The target is ClpS, the bacterial adapter protein of the ATP-dependent Clp protease: MTEEKSNQQVQTDVEIKEPSRYNVLFMNDDYTPIDFVQSLLVDIFYHKPDDSEELAKLIHEKGKAIVGTYTYEVAEQKSIESTTMARSAGHPLQVTIEQE

The starting binder is a nanobody: QVQLQESGGGSVQPGGSLTLSCAASGYTDSIKAMGWFRQAPGKENEGVAAILKRSGYTTYADSVKGRFTISRDNAKDTVYLRMNSLKPEDTAIYYCASNGFVFNLNGEWDYWGQGTQVTVSS

Backbone model:
């Protein structure tokens, strides 16, 4: 919710809000290989290799991690792309979206 | 507007080796994955190997694991399939493919080459 406390507030009661943002999360599982997870982080989420390694460790250690934050449409596209690749490769990786 | 050109096919005896090449041209910045597929006479097209452009992550069909290696040279927009320990059942037309979506061996791919014949026989 955008605060409307400045003199710039419009007298017409129009609220200007930024688009909602959505987190994409990867969930840890016992079957999806860590190097496959890293490849998705590089190829779909454009993380650098070192950042992808750290993030994959975080997913393993915490059970899940946010891998990117986007508008809903972009988050949905990347979640679908990740899930599609995982299933084609025979991996059960779970990818979810939640509002930030 | 991606064009793919395969080369390197031929005839070998069982146990032999061949390396296939596939050069991409056109809108190659759109490519996220490249792969090799094959079709034997009377059979459906099957995925053999694929590689992701940015990460270099590879996947293989079970029937070729340990015998085939896919690799890439991003400076030349080229992928290679090194085929070792070839068997008669590897006889097929091999097709290069590229995809602007993150790949899968069982999915549809955007662009295809013309194919190159590999024949393994005594």
């Amino acid at each position: 919710m955008t605060e409307e406390k400045s003199n710039q507030q419009v007298q017409t009661d129009v609220e200007i809000k930024e688009p909602s943002r959505y987190n994409v999360l990867f969930m840890n599982d016992d079957y999806t290989p860590i190097d496959f997870v890293q490849s998705l982080l590089v190829d779909i989420f454009y993380h650098k290799p070192d950042d992808s390694e750290e993030l994959a460790k975080l997913i393993h250690e915490k059970g899940k991690a946010i891998v990117g934050t986007y508008t809903y449409e972009v988050a949905e596209q990347k979640s679908i792309e990740s899930t599609t690749m995982a299933r084609s490769a025979g991996h059960p990786l779970q990818v979810t979206i939640e509002q930030e | 507007q991606v064009q793919l050109q395969e080369s390197g096919g031929g005839s070998v005896q069982p146990g032999g080796s061949l390396t296939l090449s596939c050069a991409a041209s056109g809108y190659t910045d759109s490519i996220k994955a490249m792969g090799w597929f094959r079709q034997a006479p009377g059979k459906e097209n099957e995925g053999v190997a694929a590689i992701l452009k940015r990460s270099g992550y590879t996947t293989y069909a079970d029937s070729v694991k340990g015998r085939f290696t896919i690799s890439r040279d991003n400076a030349k927009d080229t992928v290679y399939l090194r085929m070792n320990s070839l068997k008669p059942e590897d006889t097929a037309i091999y097709y290069c493919a590229s995809n602007g979506f993150v790949f899968n061996l069982n999915g549809e791919w955007d662009y295809w080459g013309q194919g190159t014949q590999v024949t393994v026989s005594s």

The site is mostly helical. One stretch of ClpS runs from D35 to I44, with Y46 in a loop just beyond, and another presents E81, T84, M85, S88 and A89. Acidic residues such as D43 and E81 thus share the surface with hydrophobic ones such as I44 and M85.

The nanobody meets the first stretch with CDR2 (L52, R54, S55 and Y57) and the second mainly with CDR3 (F101 to N104), while K32 in CDR1 forms a salt bridge with target E81. Numbering is sequential along each chain and follows no antibody scheme. All structures and binding outcomes here are computed, not measured.

## Round 1: S55P+V102Y

This pair is predicted to weaken binding. In the starting design, S55 hydrogen-bonds to target D43 through both side chain and backbone, and V102 rests against target I44, E81 and M85. Proline has neither a hydroxyl nor a backbone NH, and tyrosine may be too bulky. The variant cannot be placed reliably on ClpS, so these explanations are inferences.

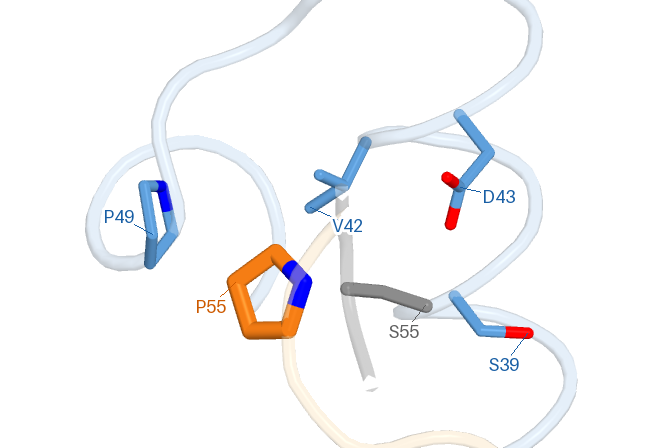
S55P overlaid on the earlier pose near target S39, V42 and D43, with the old side chain gray, the new one orange and target residues blue. These views use one predicted model apiece and draw its polar contacts as dashes; the text follows the consensus of the predictions, so the two can differ.

## Round 2: L52I+F101Y

Computed binding goes down. Binder L52 spans the two stretches, touching target D43 and M85, while F101 lies against target E81 and T84. Moving the branch point at 52 or adding a hydroxyl at 101 could disturb the fit, though the new contacts are uncertain.

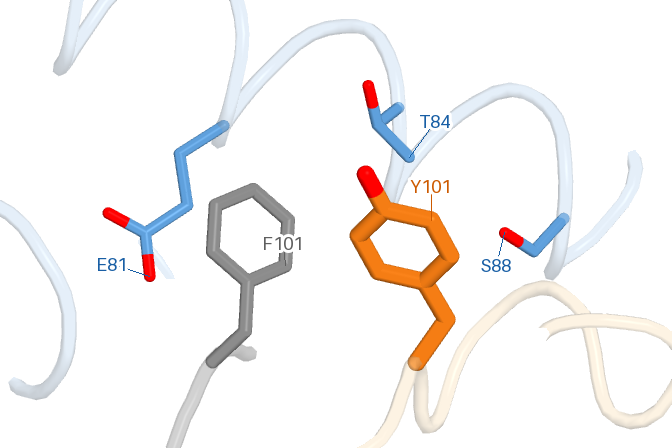
F101Y superimposed on the earlier pose, beside target E81, T84 and S88.

## Round 3: F101L+V102D

These CDR3 mutations are expected to hurt. No dependable structure emerges, but aspartate would put a negative charge where valine touches the target's acidic E81 and nonpolar I44 and M85. That plausible penalty cannot be separated from the effect of the leucine.

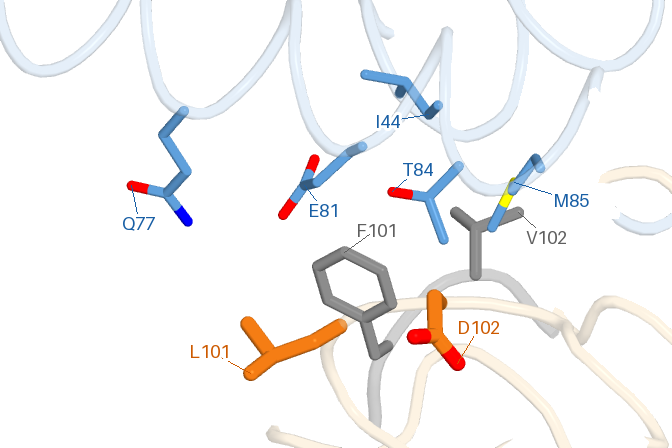
F101L and V102D with target I44, E81, T84 and M85.

## Round 4: R54K

Predicted binding is reduced, although the charge is preserved. Binder R54 hydrogen-bonds to the backbone of target V42 and lies along D43 and Y46. The lysine variant has no clear placement, which suggests that arginine's flat, hydrogen-bonding tip matters beyond its charge.

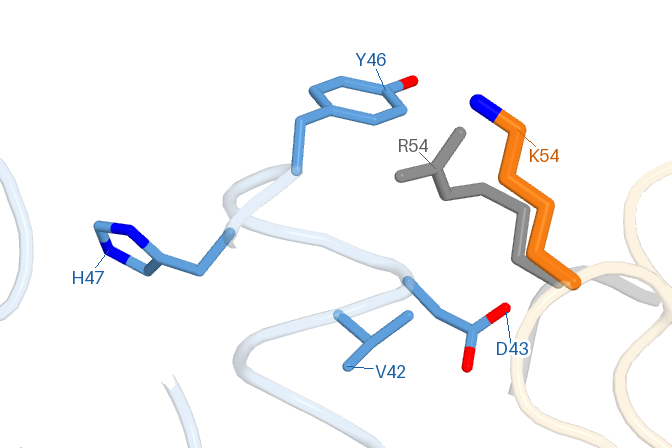
R54K laid over the earlier pose, near target V42, D43 and Y46.

## Round 5: S55T+Y57R

Together, these mutations are predicted to weaken binding. Binder S55 sits close against target S39 and V42, and Y57 covers target D35, F36 and S39. Threonine's extra methyl may crowd the first spot, or arginine may replace the ring poorly. The modelled complex is too uncertain to decide.

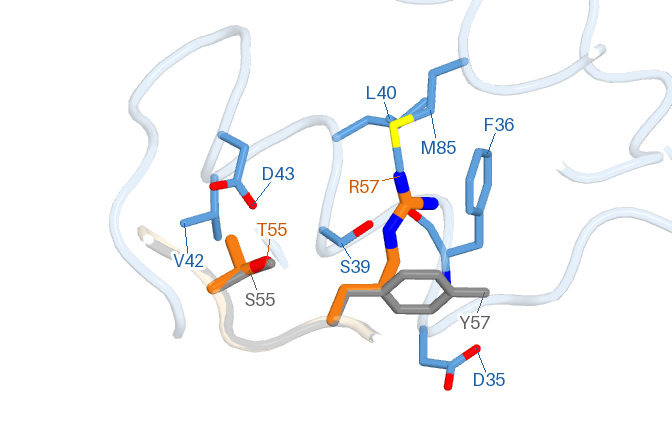
S55T and Y57R on the earlier pose, with target D35, F36, S39, V42 and D43.

## Round 6: L52G+V102T

Computed binding drops. Both original side chains touch target M85. Glycine removes one and threonine makes the other more polar, so lost hydrophobic contact is a reasonable guess, without a trustworthy structure to confirm it.

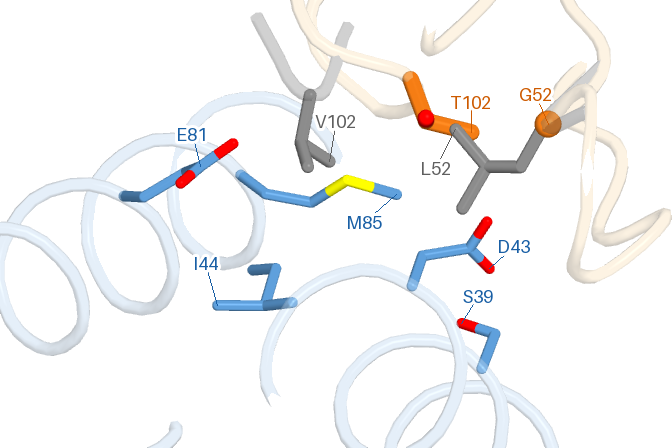
L52G and V102T overlaid on the earlier pose, near target D43, I44, E81 and M85.

## Round 7: L52F+Y57F

The two phenylalanines are expected to hurt, and where they would sit is unclear. A rigid ring at 52 may not fit leucine's place against target D43 and M85. Position 57 keeps its ring but loses a hydroxyl that may suit the target's polar D35 and S39.

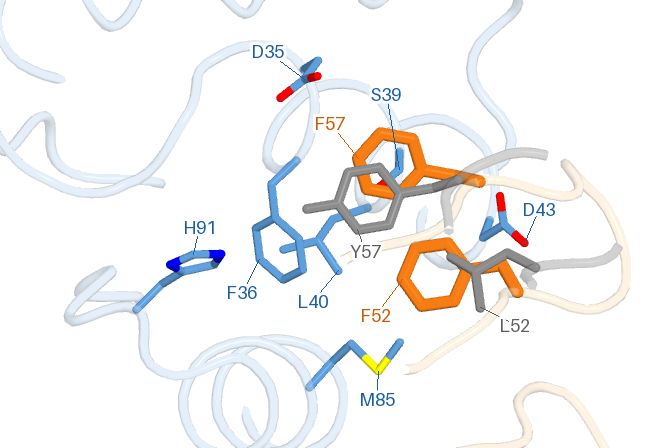
L52F and Y57F with target D35, F36, S39, D43 and M85.

## Round 8: F101H+V102I

Predicted binding is reduced, and no convincing arrangement is found. Histidine offers target E81 and T84 a smaller, more polar ring, while isoleucine adds bulk where valine meets target I44 and M85. The old contacts do not reveal which change matters.

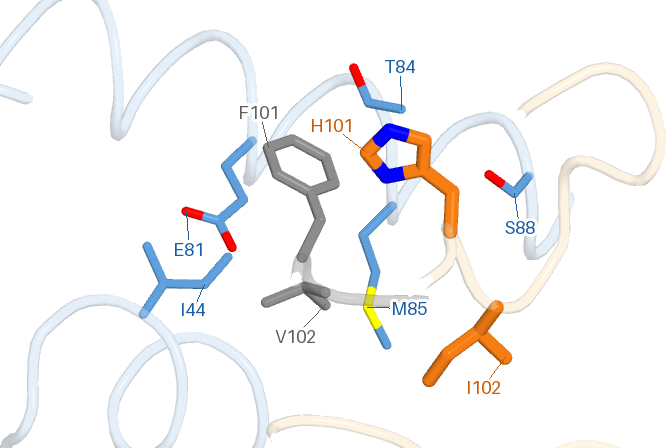
F101H and V102I superimposed on the earlier pose, beside target I44, E81, T84 and M85.

## Round 9: Y57F+F101Y

With these aromatics exchanged, computed binding goes down. One hydroxyl leaves the ring by target D35 and S39, and another joins the ring by target E81 and T84. The variant's placement is unresolved. Both mutations have appeared in losing pairs, but neither is isolated.

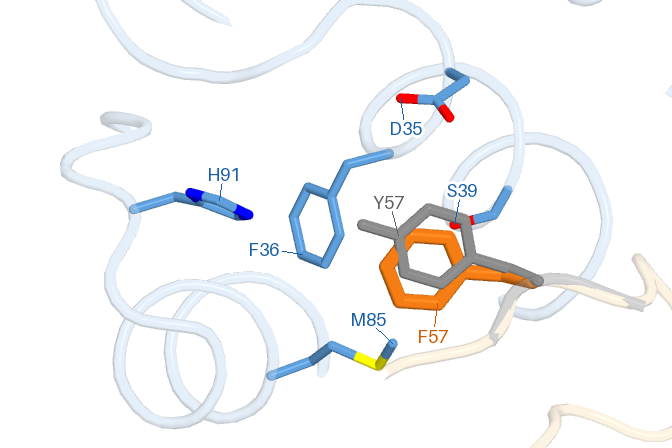
Y57F laid over the earlier pose, near target D35, F36 and S39.

## Round 10: S55T+F101W

This combination is predicted to weaken binding. Threonine keeps a hydroxyl but might misalign it with target D43, and tryptophan may overfill the space beside target E81 and T84. There is no reliable structure to test either idea.

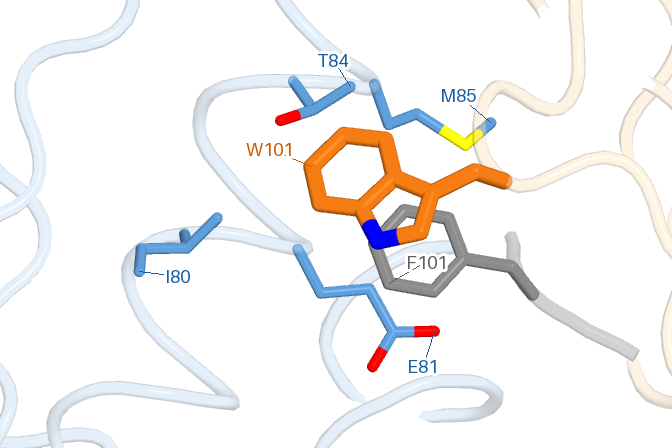
F101W on the earlier pose, with target E81, T84 and M85.

## Round 11: R54N+N104Y

Predicted binding is reduced, leaving the new contacts undefined. Asparagine at 54 is probably too short to reproduce arginine's hold on target V42 and Y46. Tyrosine at 104 may also forfeit the hydrogen bond from N104 to target S88.

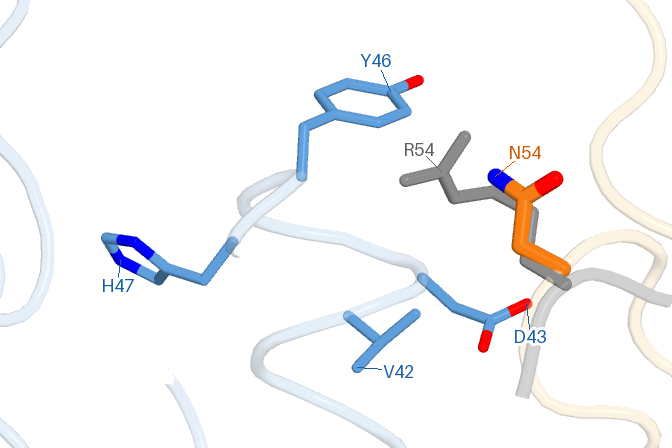
R54N beside target V42, D43 and Y46.

## Round 12: Y57Q+V102L

These mutations are expected to hurt, so the starting design is still the current lead. Glutamine removes the ring that meets target F36, and leucine lengthens the side chain by target I44 and M85. Either could spoil the fit, but the variant cannot be positioned with confidence.

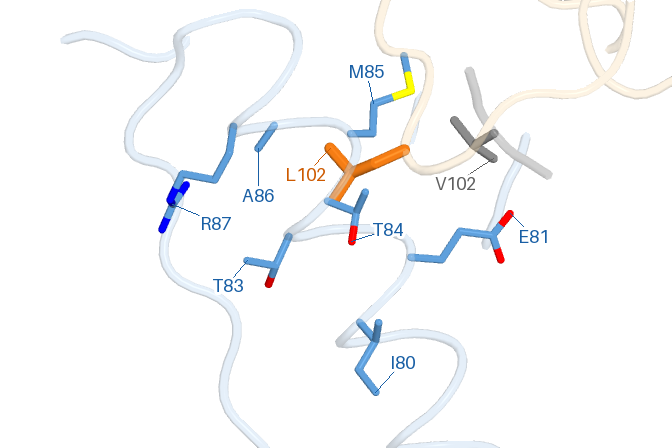
V102L overlaid on the earlier pose, near target E81, T84 and M85.

## Round 13: L52M+F101L

Computed binding goes up, and this variant becomes the current lead. M52 keeps leucine's contacts with target D43 and M85, while L101 only grazes target E81, T84 and M85. Nearby, binder F103 gains a backbone hydrogen bond to target S88, and V102 loses contact with target E81.

Flexible methionine may fit where isoleucine, glycine and phenylalanine do not, or the smaller residue at 101 may let CDR3 settle differently. Neither earns the credit alone. F101L also appears in round 3, so a losing pair need not rule out both of its members.

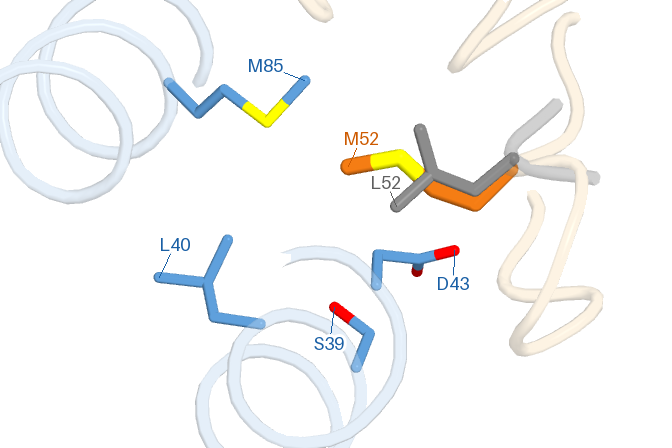
L52M with target S39, L40, D43 and M85.

## Round 14: K32R+G100R

Predicted binding is greatly improved, and both arginines are carried forward. Going into this round, binder K32 touches target M85 but no longer shows its original salt bridge, and G100 just brushes the same methionine. Now R32 and R100 each form a salt bridge with target E81, and R32 also lies against target I44 and M85.

Arginine seems well suited to an acid in hydrophobic surroundings, pairing a charged tip with a long, partly nonpolar stem. How the gain divides between the mutations is unknown.

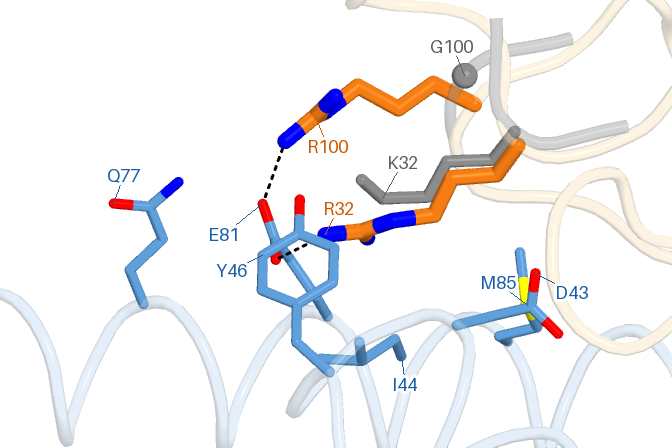
K32R and G100R with target I44, E81 and M85.

## Round 15: A33I

This CDR1 mutation is predicted to strengthen binding, and it joins the current lead. Alanine makes no consistent contact, whereas isoleucine reaches target M85. Binder M52 also picks up target F36 and S39, and R54 settles against target V42, although V102 loses a contact with target S88. The larger side chain probably fills a hydrophobic gap and helps seat CDR2.

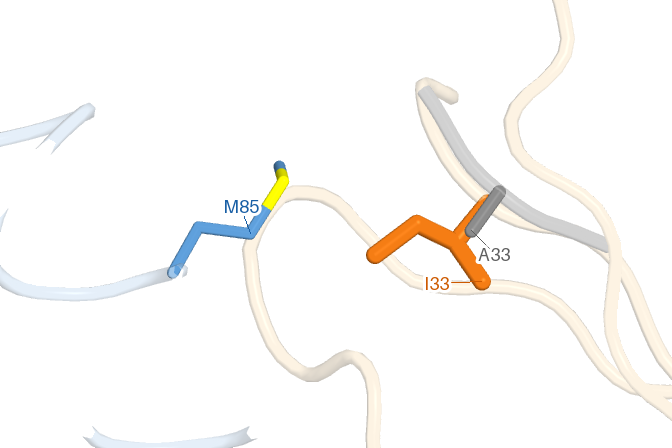
A33I beside target M85.

## Round 16: Y57R

Computed binding falls sharply. The tyrosine rests on target D35, F36 and S39, and with arginine the nanobody has no well-defined placement. A positive charge near D35 looks attractive on paper, but this single mutation suggests that tyrosine's shape and surface are worth much more.

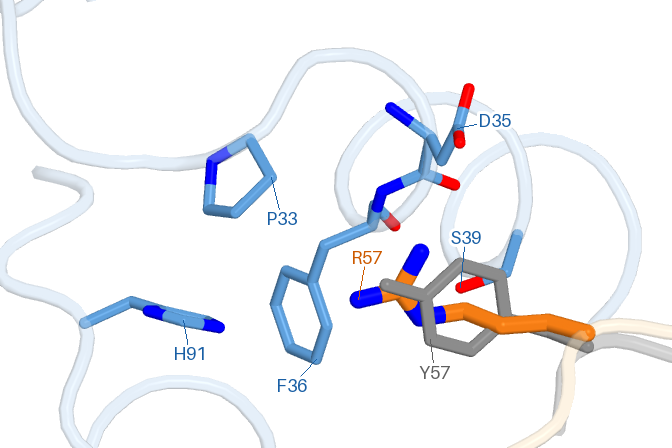
Y57R near target D35, F36 and S39.

## Round 17: R32K+S55H

This pair is expected to hurt badly. K32 still touches target M85 but gives up arginine's contact with I44 and its salt bridge with E81. H55 keeps the backbone hydrogen bond to target D43 and reaches Q38, yet loses serine's side-chain bond to D43. Binder M52 also slips off target D43, and R54 fits less closely against target V42. The lost polar interactions are likely culprits, though neither mutation is tested alone.

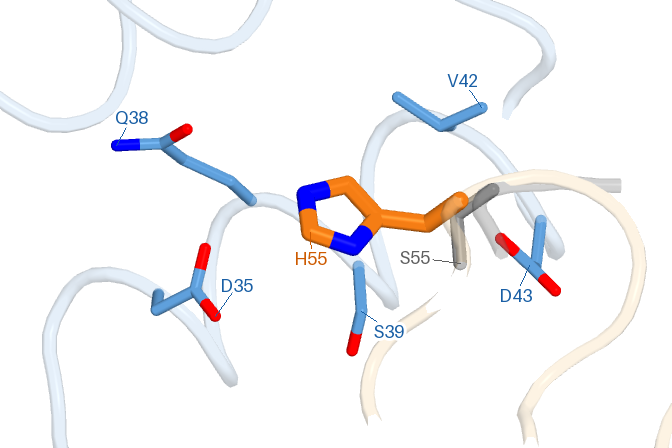
S55H with target Q38, S39, V42 and D43.

## Round 18: S55A+Y57N

Predicted binding is greatly reduced, and the current lead stands. Alanine removes the hydroxyl that bonds to target D43, and asparagine removes the ring over target F36. CDR2 probably loses much of its grip, though the variant's structure is too uncertain to show it.

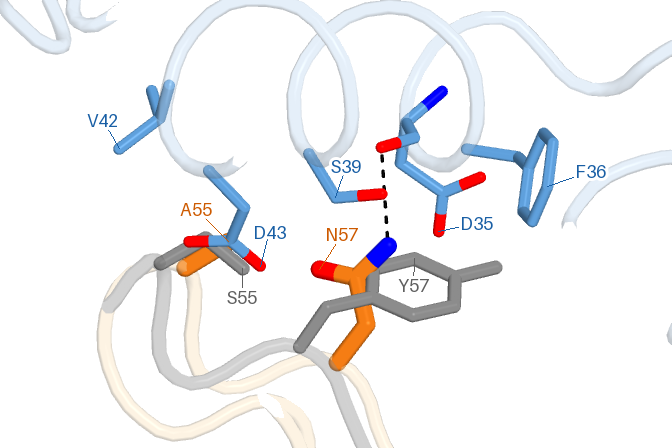
S55A and Y57N with target D35, F36, S39, V42 and D43.

## The final design and what ClpS wants

The best design comes from round 15 and carries K32R+A33I+L52M+G100R+F101L. Its predicted binding is far better than the starting design's, and its interface is modelled with confidence: QVQLQESGGGSVQPGGSLTLSCAASGYTDSIRIMGWFRQAPGKENEGVAAIMKRSGYTTYADSVKGRFTISRDNAKDTVYLRMNSLKPEDTAIYYCASNRLVFNLNGEWDYWGQGTQVTVSS

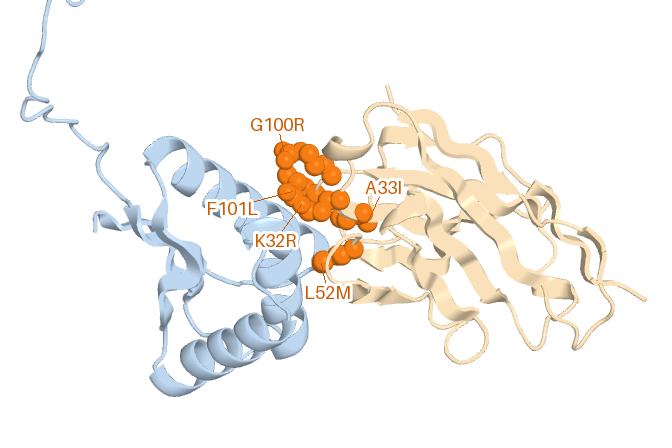
The final complex, with ClpS pale blue, the nanobody pale orange and the side chains that differ from the start as orange spheres.

The predictions favor a binder that pairs with the target's E81 and covers its M85. Arginines at binder positions 32 and 100 supply the salt bridges, while isoleucine at 33 and methionine at 52 provide hydrophobic contact. In CDR3, L101 ends up against target E81 and T84, and it joins F103 and N104 in hydrogen bonding to target S88.

On the other stretch, the predictions favor keeping arginine at 54 for target V42 and Y46, a small hydroxyl-bearing serine at 55 for target D43, and tyrosine at 57 over target D35, F36 and S39.

The clearest things to avoid are lysine at 54 and arginine at 57, each predicted to weaken binding on its own. Replacing S55 or V102, or returning to lysine at 32, also looks risky, though that evidence comes only from pairs. On this acidic site, the predictions suggest that positive charge helps only when the side chain carrying it also fits.